# Mutating a nanobody against phosphopantetheine adenylyltransferase

The target was bacterial phosphopantetheine adenylyltransferase: MRRAVSSGSFDPVTNGHVDLFERAANQFDELIIVVSVNNKKSPLFSLEERVALLKQATAHIPNIVVEPFTGLLVEYAKTNGASAIIRGLRSSTDYDYEENIAAMNKTIVPEVDTLFFMTKPEYSYVSSSIVKEAASYGSDVSSLVPEPVAQALKKAYTVNG

The starting binder was a nanobody: QVQLQESGGGLVQAGGSLRLSCAASGRTSELYAVGWFRQAPGKEREFVTAISLKTGRTNYADSVKGRFTISRDNAKNTAYLQMNSLKPEDTAVYYCAGYDINGNTIRGMDAYWGQGTQVTVSS

The predicted pose of the binder on its target:
Amino acid sequence: MRRAVSSGSFDPVTNGHVDLFERAANQFDELIIVVSVNNKKSPLFSLEERVALLKQATAHIPNIVVEPFTGLLVEYAKTNGASAIIRGLRSSTDYDYEENIAAMNKTIVPEVDTLFFMTKPEYSYVSSSIVKEAASYGSDVSSLVPEPVAQALKKAYTVNG
Amino acid sequence: QVQLQESGGGLVQAGGSLRLSCAASGRTSELYAVGWFRQAPGKEREFVTAISLKTGRTNYADSVKGRFTISRDNAKNTAYLQMNSLKPEDTAVYYCAGYDINGNTIRGMDAYWGQGTQVTVSS
């Protein structure tokens, strides 16, 4: 079995993330999406909400498992028999940071490689932070995130009463 | 809250040796691995070597393998980079970095790499 992991806060998950997951899941027998616990100060969505949105956003991908985790991703990968960590690259700044993380991970658990997928041009500017900022100003983000996420953002920044 | 400080750089003739130090302070129990990176003028920062503080496992870039040795003294919270058979191509600013138990890199103060330590190898 070829298993991979991909991690993030996913606060919230975006279409860029789902594209990454679809492409990675097509290359492996199983992809575990690891939701980082308490990796950000003051997340918009609770851990439970982020996990639920991820499951909804990836329901069309049969070989995905969504799991919360605290700790080193590379040790998680080793413990769960994953041979690869999957990361997306959007910019040169992401590359420098991700390359450093990958080099350190290789030192800790050499049997786990990091595979980078270049973000499609239409998602190169999409991040959870940009999406949240745009939504907070009332901008329509429905083209940037899965539909359940668009509804969750609308609810988070408006009062339905 | 873990801080790292590089030292030991200098000017050396090709074929010579230097030893760099990376001293950790603060919440050093959260430090899981230490690595060295370098940046030559006009080039991207590149990985040199790293060591796991838990296992002692090391990793080296191909360009330095056999010439550089990373080691640790966990009692002193210090990693050392012994650089032998130095070449002009090794001229760079050397930075140490850490990897904490939560998977984050430690880049020195204020989320930047800090000053580093200059290594200059003359021919």

The site centered on a target helix running from about Asp96 to Ile108, together with neighboring loops, one bearing Leu72. Numbering is sequential along each chain rather than by an antibody scheme, and all mutations are in the binder. Structures and outcomes alike were predicted by computer, with nothing measured in a laboratory.

## 1. Tyrosine 32 to leucine, glycine 35 to serine

In CDR1, Tyr32 lay against target Leu72 and Ile108 and hydrogen-bonded to Glu75, while Gly35 grazed target Met104. The mutant was predicted to impair binding and was dropped. It had no reliable pose, so a lost hydrogen bond or crowding at position 35 could only be suspected.

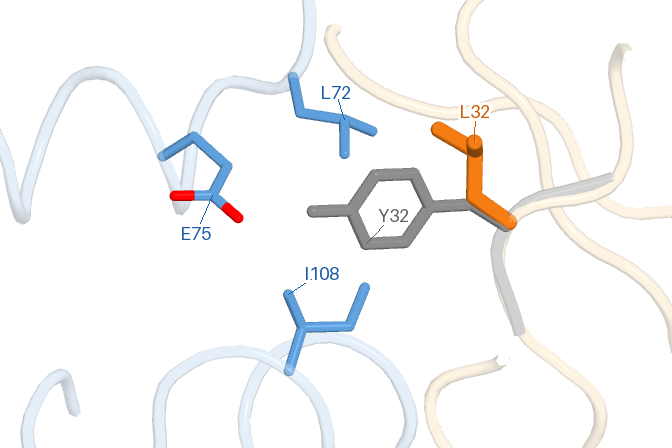
Tyrosine 32 (old, gray) to leucine (new, orange), overlaid on the earlier pose, with target Leu72, Glu75 and Ile108 in blue. These views use one predicted model apiece and draw its polar contacts as dashes; the text counts only contacts that most of the models share.

## 2. Alanine 33 to leucine, tyrosine 99 to aspartate

Ala33 in CDR1 touched target Ile108; Tyr99 in CDR3 contacted target Leu72, Met104 and Ile108 and hydrogen-bonded to Asn105. What these mutations did to predicted binding was weaken it. No dependable pose emerged, but placing a charge among hydrophobic side chains was plausibly costly.

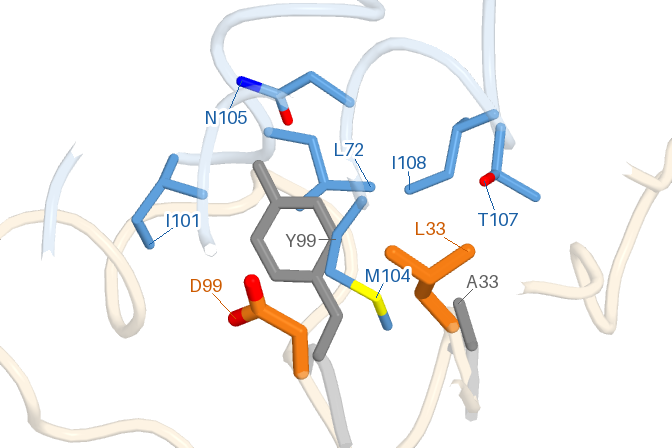
Alanine 33 to leucine and tyrosine 99 to aspartate, overlaid on the earlier pose near target Met104 and Ile108.

## 3. Asparagine 59 to phenylalanine, asparagine 104 to lysine

Asn59 in CDR2 rested on target Thr107, while Asn104 in CDR3 had no steady partner. With these mutations, modelled binding appeared greatly diminished. The binder could not be placed confidently, leaving the cause unresolved.

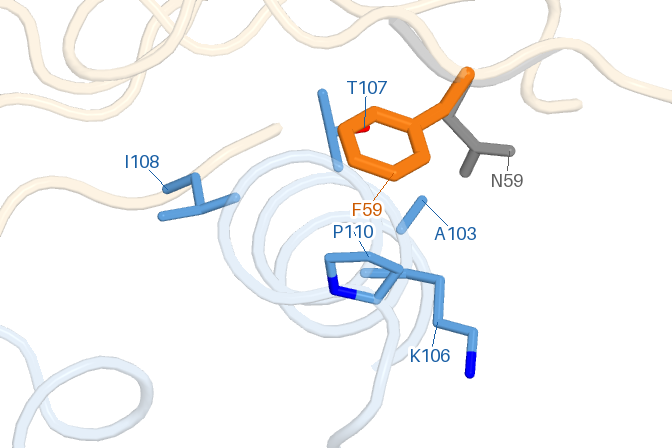
Asparagine 59 to phenylalanine, overlaid on the earlier pose near target Lys106 and Thr107.

## 4. Tyrosine 32 to glutamate, methionine 109 to glutamate

In the still unchanged starting design, Tyr32 met target Leu72, Glu75 and Ile108, and Met109 in CDR3 made no lasting contact. The predicted effect was stronger binding, making this mutant the best design so far. Glu32 kept only target Leu72, and Glu109 brushed target Tyr97. These sparse contacts did not explain the gain.

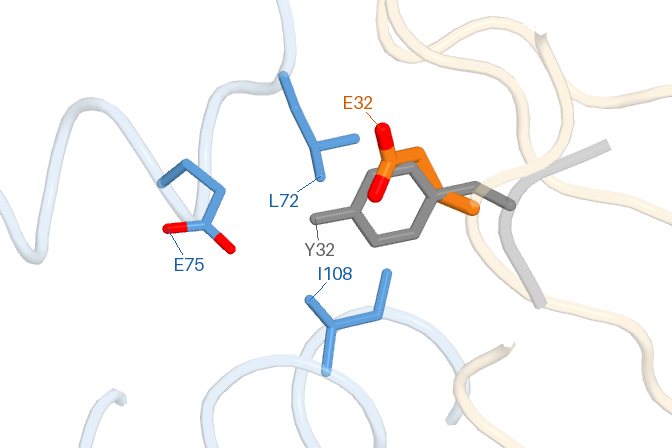
Tyrosine 32 to glutamate, with target Leu72, Glu75 and Ile108.

## 5. Glycine 103 to isoleucine, alanine 111 to isoleucine

In CDR3, Gly103 scarcely reached target Leu72, and Ala111 had no regular partner. Bearing both isoleucines, the binder was predicted to bind more strongly and became the best design so far.

The pose shifted, with Ile103 against target Asn38 and Ile111 against target Asn100, Ile101 and Met104. The binder's own Ile101 reached target Gly71, and Arg107 formed a salt bridge with target Glu98, although near the like-charged Arg87. Fuller hydrophobic coverage of the helix probably contributed.

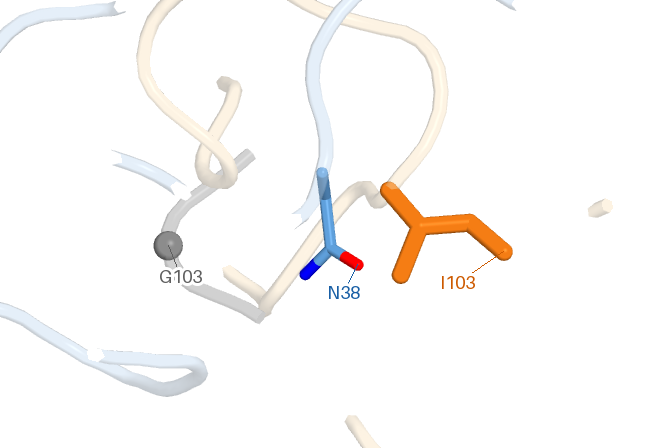
Glycine 103 to isoleucine beside target Asn38, with the old binder overlaid on the new pose.

## 6. Arginine 57 to methionine, isoleucine 111 to valine

Arg57 in CDR2 touched target Pro110 and hydrogen-bonded to the backbone of Ile108; Ile111 covered target Asn100, Ile101 and Met104. This pair merited attention because it severely impaired predicted binding. No trustworthy pose remained. Methionine cannot donate arginine's side-chain hydrogen bond and valine is shorter than isoleucine, so either could have mattered.

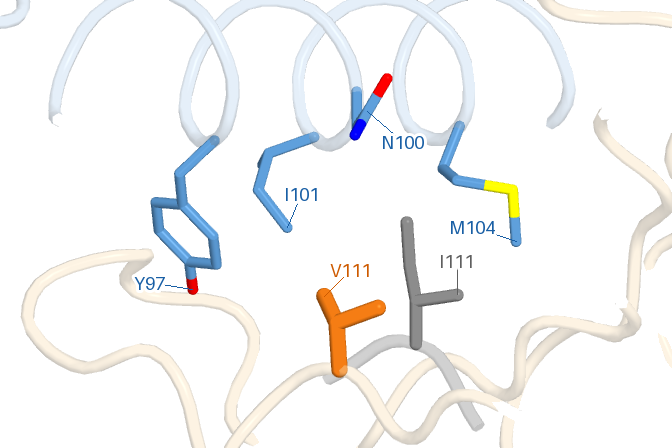
Isoleucine 111 to valine, with target Asn100, Ile101 and Met104.

## 7. Isoleucine 103 to leucine, isoleucine 106 to glutamate

In CDR3, Ile103 leaned on target Asn38, and Ile106 skimmed target Ser9 and Ser36. What the pair did to computed binding was strengthen it, and both were carried forward. Leu103 lightly touched target Asn38, Asn39 and Lys40, while Glu106 made a backbone-to-backbone hydrogen bond with target Ser9. Glutamate may have suited these polar surroundings better, letting the backbones meet.

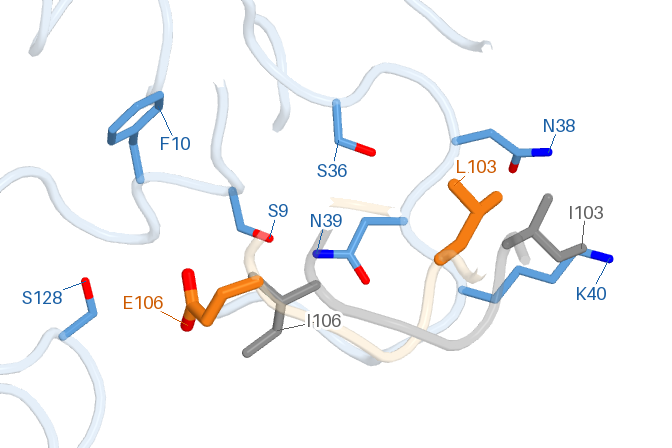
Isoleucine 103 to leucine and isoleucine 106 to glutamate, with target Ser9, Asn38 and Lys40.

## 8. Alanine 33 to valine, arginine 107 to leucine

Ala33 touched target Ile108; Arg107 in CDR3 lay along target Arg87, Tyr97 and Ile101 and paired with Glu98. In this mutant, predicted binding appeared diminished. Val33 added target Met104 and Thr107, and Glu106 gained hydrogen bonding to target Ser9, but Leu107 retained only target Arg87. The lost salt bridge and packing probably outweighed the gains.

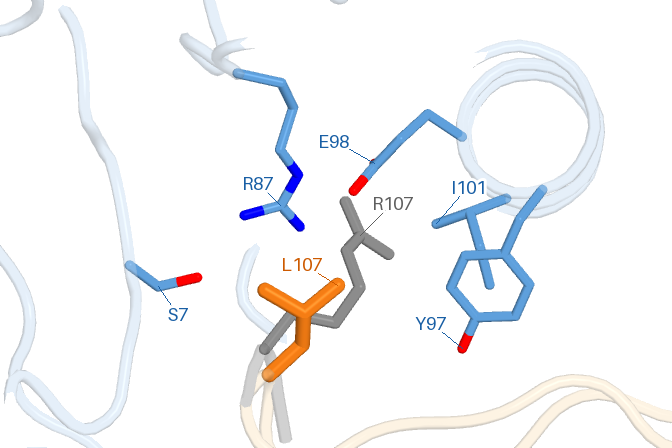
Arginine 107 to leucine, with target Arg87, Tyr97 and Glu98.

## 9. Tyrosine 99 to asparagine, glutamate 109 to asparagine

Tyr99 now spanned target Leu72, Ile101, Met104, Asn105 and Ile108, and Glu109 also rested on Leu72. The expected effect was much weaker binding. Asn109 preserved its contact, but Asn99 kept only target Met104 and Ile108, and Glu106 lost its backbone bond. Asparagine seemed too small to replace the ring.

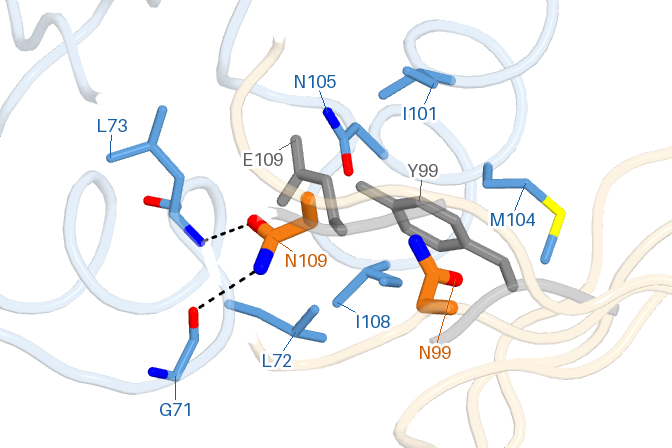
Tyrosine 99 and glutamate 109 to asparagine, with target Leu72, Met104 and Asn105.

## 10. Alanine 50 to valine, threonine 105 to histidine

Ala50 in CDR2 sat against target Met104 and Thr107; Thr105 in CDR3 by now had no stable contact. Bearing these mutations, the binder was predicted to bind far less strongly.

Val50 kept its partners, while His105 hydrogen-bonded to target Ser7 and the Gly71 backbone, and Asp100 paired with target Lys40. However, the pose shifted, separating Ala33, Phe47 and Tyr99 from target Ile108, Ala103 and Leu72, respectively. The new bonds apparently came at the expense of more useful packing.

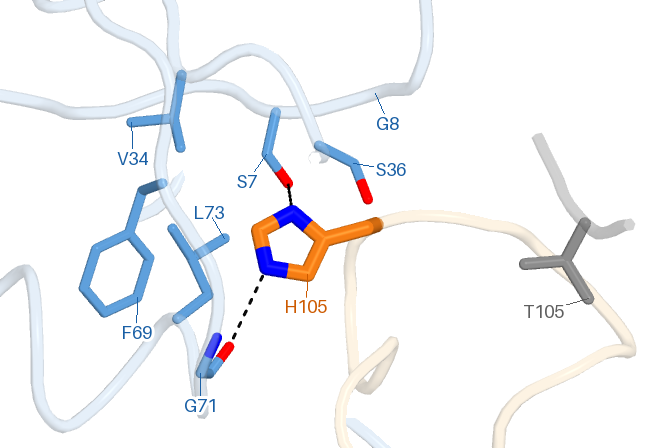
Threonine 105 to histidine near target Ser7 and Gly71, with the old binder overlaid on the new pose.

## 11. Alanine 97 to phenylalanine, aspartate 110 to methionine

In CDR3, Ala97 just reached target Met104, and Asp110 hydrogen-bonded to target Tyr97. The mutations sharply impaired modelled binding. Without a credible pose, crowding by phenylalanine and loss of the hydrogen bond both remained possible causes.

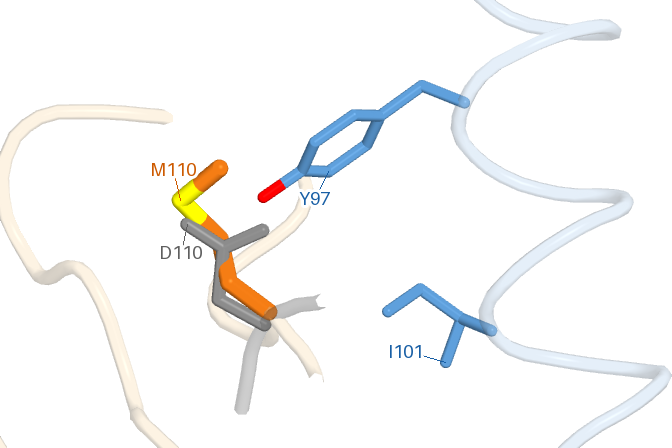
Aspartate 110 to methionine, with target Tyr97 and Ile101.

## 12. Alanine 33 to valine, glutamate 109 to threonine

Ala33 and Glu109 contacted target Ile108 and Leu72, respectively. What these mutations did to predicted binding was weaken it greatly. Val33 added target Met104, and the Thr109 backbone bonded to target Tyr97. New polar contacts with target Lys40 and Ser128 apparently could not offset losing the Arg107 salt bridge and the Glu106 backbone bond.

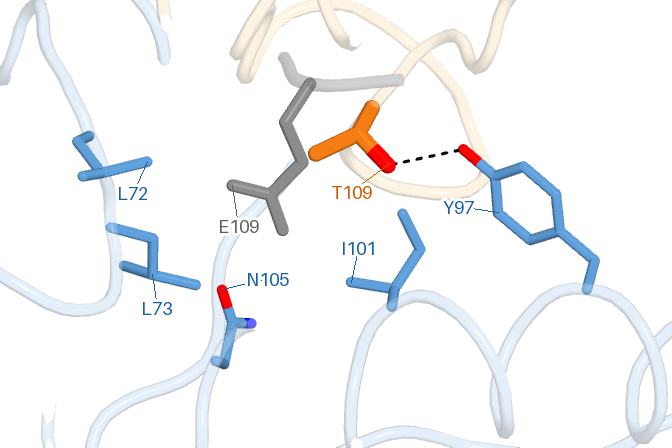
Glutamate 109 to threonine, with target Leu72 and Tyr97.

## 13. Arginine 57 to tyrosine, arginine 107 to lysine

Arg57 bonded to the backbone of target Ile108, and Arg107 paired with target Glu98. With both replaced, computed binding appeared much diminished. Tyr57 touched target Thr107 and Pro110 without that bond, Lys107 merely grazed target Tyr97, and Glu106 lost its backbone bond. Positive charge alone seemed insufficient at position 107, although either mutation could have been responsible.

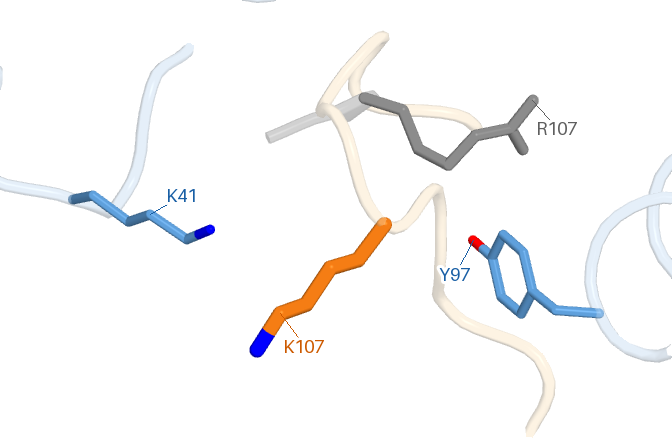
Arginine 107 to lysine near target Lys41 and Tyr97, with the old binder overlaid on the new pose.

## 14. Alanine 33 to valine, isoleucine 111 to leucine

Ala33 met target Ile108, and Ile111 met target Asn100, Ile101 and Met104. The predicted effect was far weaker binding, with no settled pose. Together with mutant 6, this suggested that isoleucine's shape mattered, though neither mutant isolated it.

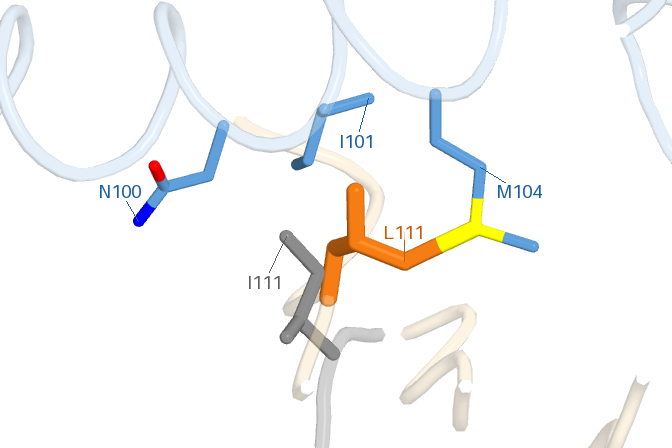
Isoleucine 111 to leucine, with target Asn100, Ile101 and Met104.

## 15. Glycine 35 to proline, serine 52 to glycine

Gly35 brushed target Met104, and Ser52 in CDR2 skimmed target Thr107 and Ile108. Carrying both mutations, the binder was expected to bind much less strongly. Its placement was uncertain; proline may have distorted the strand around position 35.

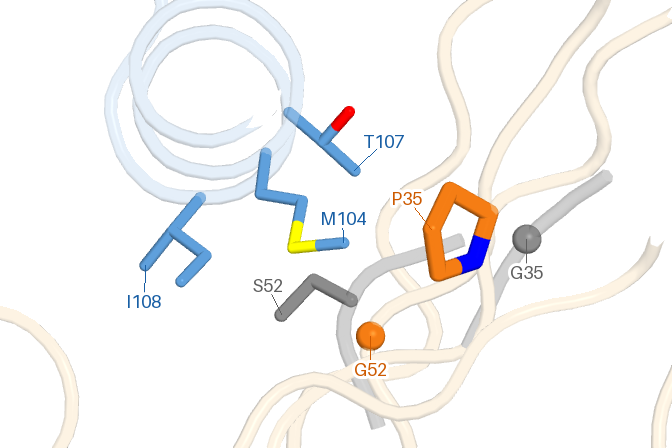
Glycine 35 to proline and serine 52 to glycine, with target Met104, Thr107 and Ile108.

## 16. Valine 34 to isoleucine, aspartate 110 to phenylalanine

Val34 in CDR1 lightly touched target Met104, and Asp110 bonded to target Tyr97. This mutant was of interest because it impaired predicted binding. Neither new residue held a contact, and Glu106 lost its backbone bond. As in mutant 11, removing aspartate's hydrogen bond was a plausible cost.

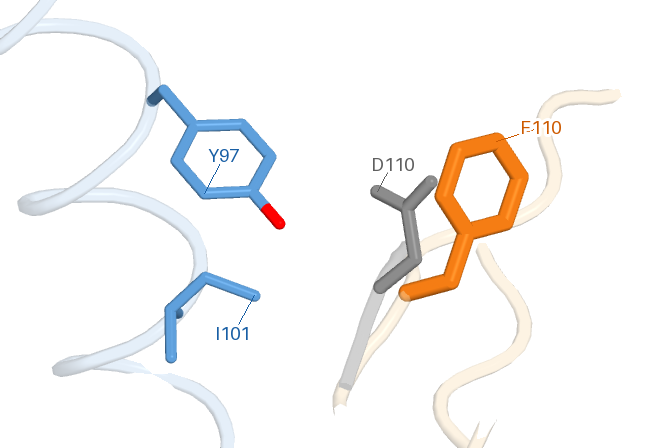
Aspartate 110 to phenylalanine, with target Tyr97 and Ile101.

## 17. Glutamate 32 to tyrosine, tyrosine 99 to leucine

Glu32 rested on target Leu72, while Tyr99 bridged that residue and the helix. The computed effect was weaker binding. Tyr32 kept the same partner, but Leu99 retained only target Ile101 and Met104, although Ile111 gained target Tyr97. Leucine probably lacked the reach and hydroxyl that suited this position.

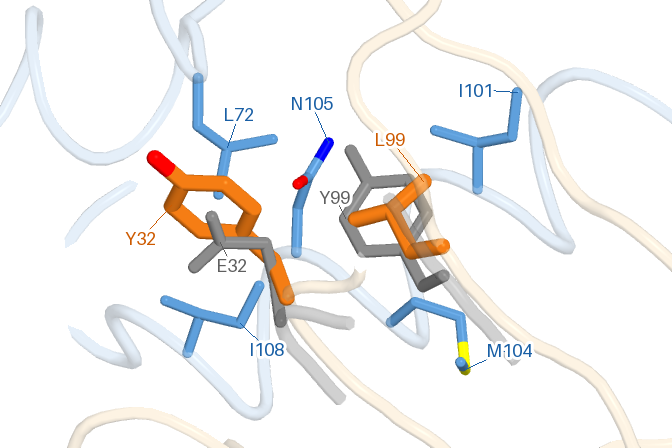
Glutamate 32 to tyrosine and tyrosine 99 to leucine, with target Leu72, Met104 and Asn105.

## The final design and the target's preferences

The best design overall was mutant 7: QVQLQESGGGLVQAGGSLRLSCAASGRTSELEAVGWFRQAPGKEREFVTAISLKTGRTNYADSVKGRFTISRDNAKNTAYLQMNSLKPEDTAVYYCAGYDINLNTERGEDIYWGQGTQVTVSS

It carried Glu32, Leu103, Glu106, Glu109 and Ile111, accumulated through mutants 4, 5 and 7. It was predicted to bind far better than the start, with a confidently modelled interface.

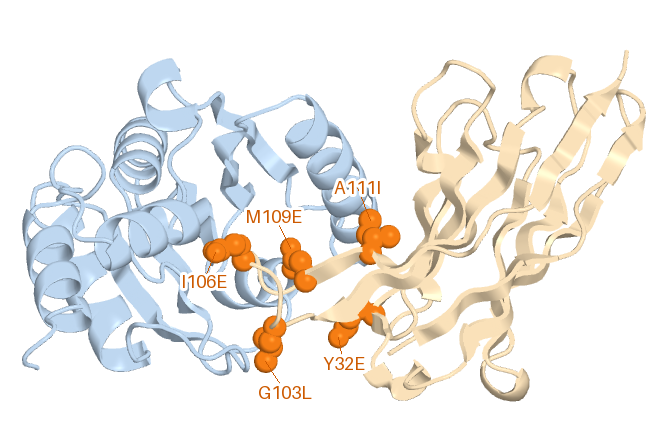
The final complex, with the target pale blue, the binder pale orange and side chains that differ from the start as orange spheres.

The predictions favored close hydrophobic coverage of target Ile101, Met104 and Ile108. On the binder, that meant tyrosine at 99, which also bonded to target Asn105, isoleucine at 111, and small residues at 33 and 50, supported along the helix by framework Phe37, Phe47 and Trp113. Around this core they favored specific polar partners: Arg57 for the target Ile108 backbone, Asn59 for target Thr107, Arg107 for target Glu98, Asp110 for target Tyr97, and the Glu106 backbone for target Ser9.

Because mutations came in pairs, individual preferences remained inferences. With that caution, the predictions argued against shrinking Tyr99, reshaping Ile111, enlarging Ala33 or Gly35, removing those polar partners, or adding contacts at the cost of established packing.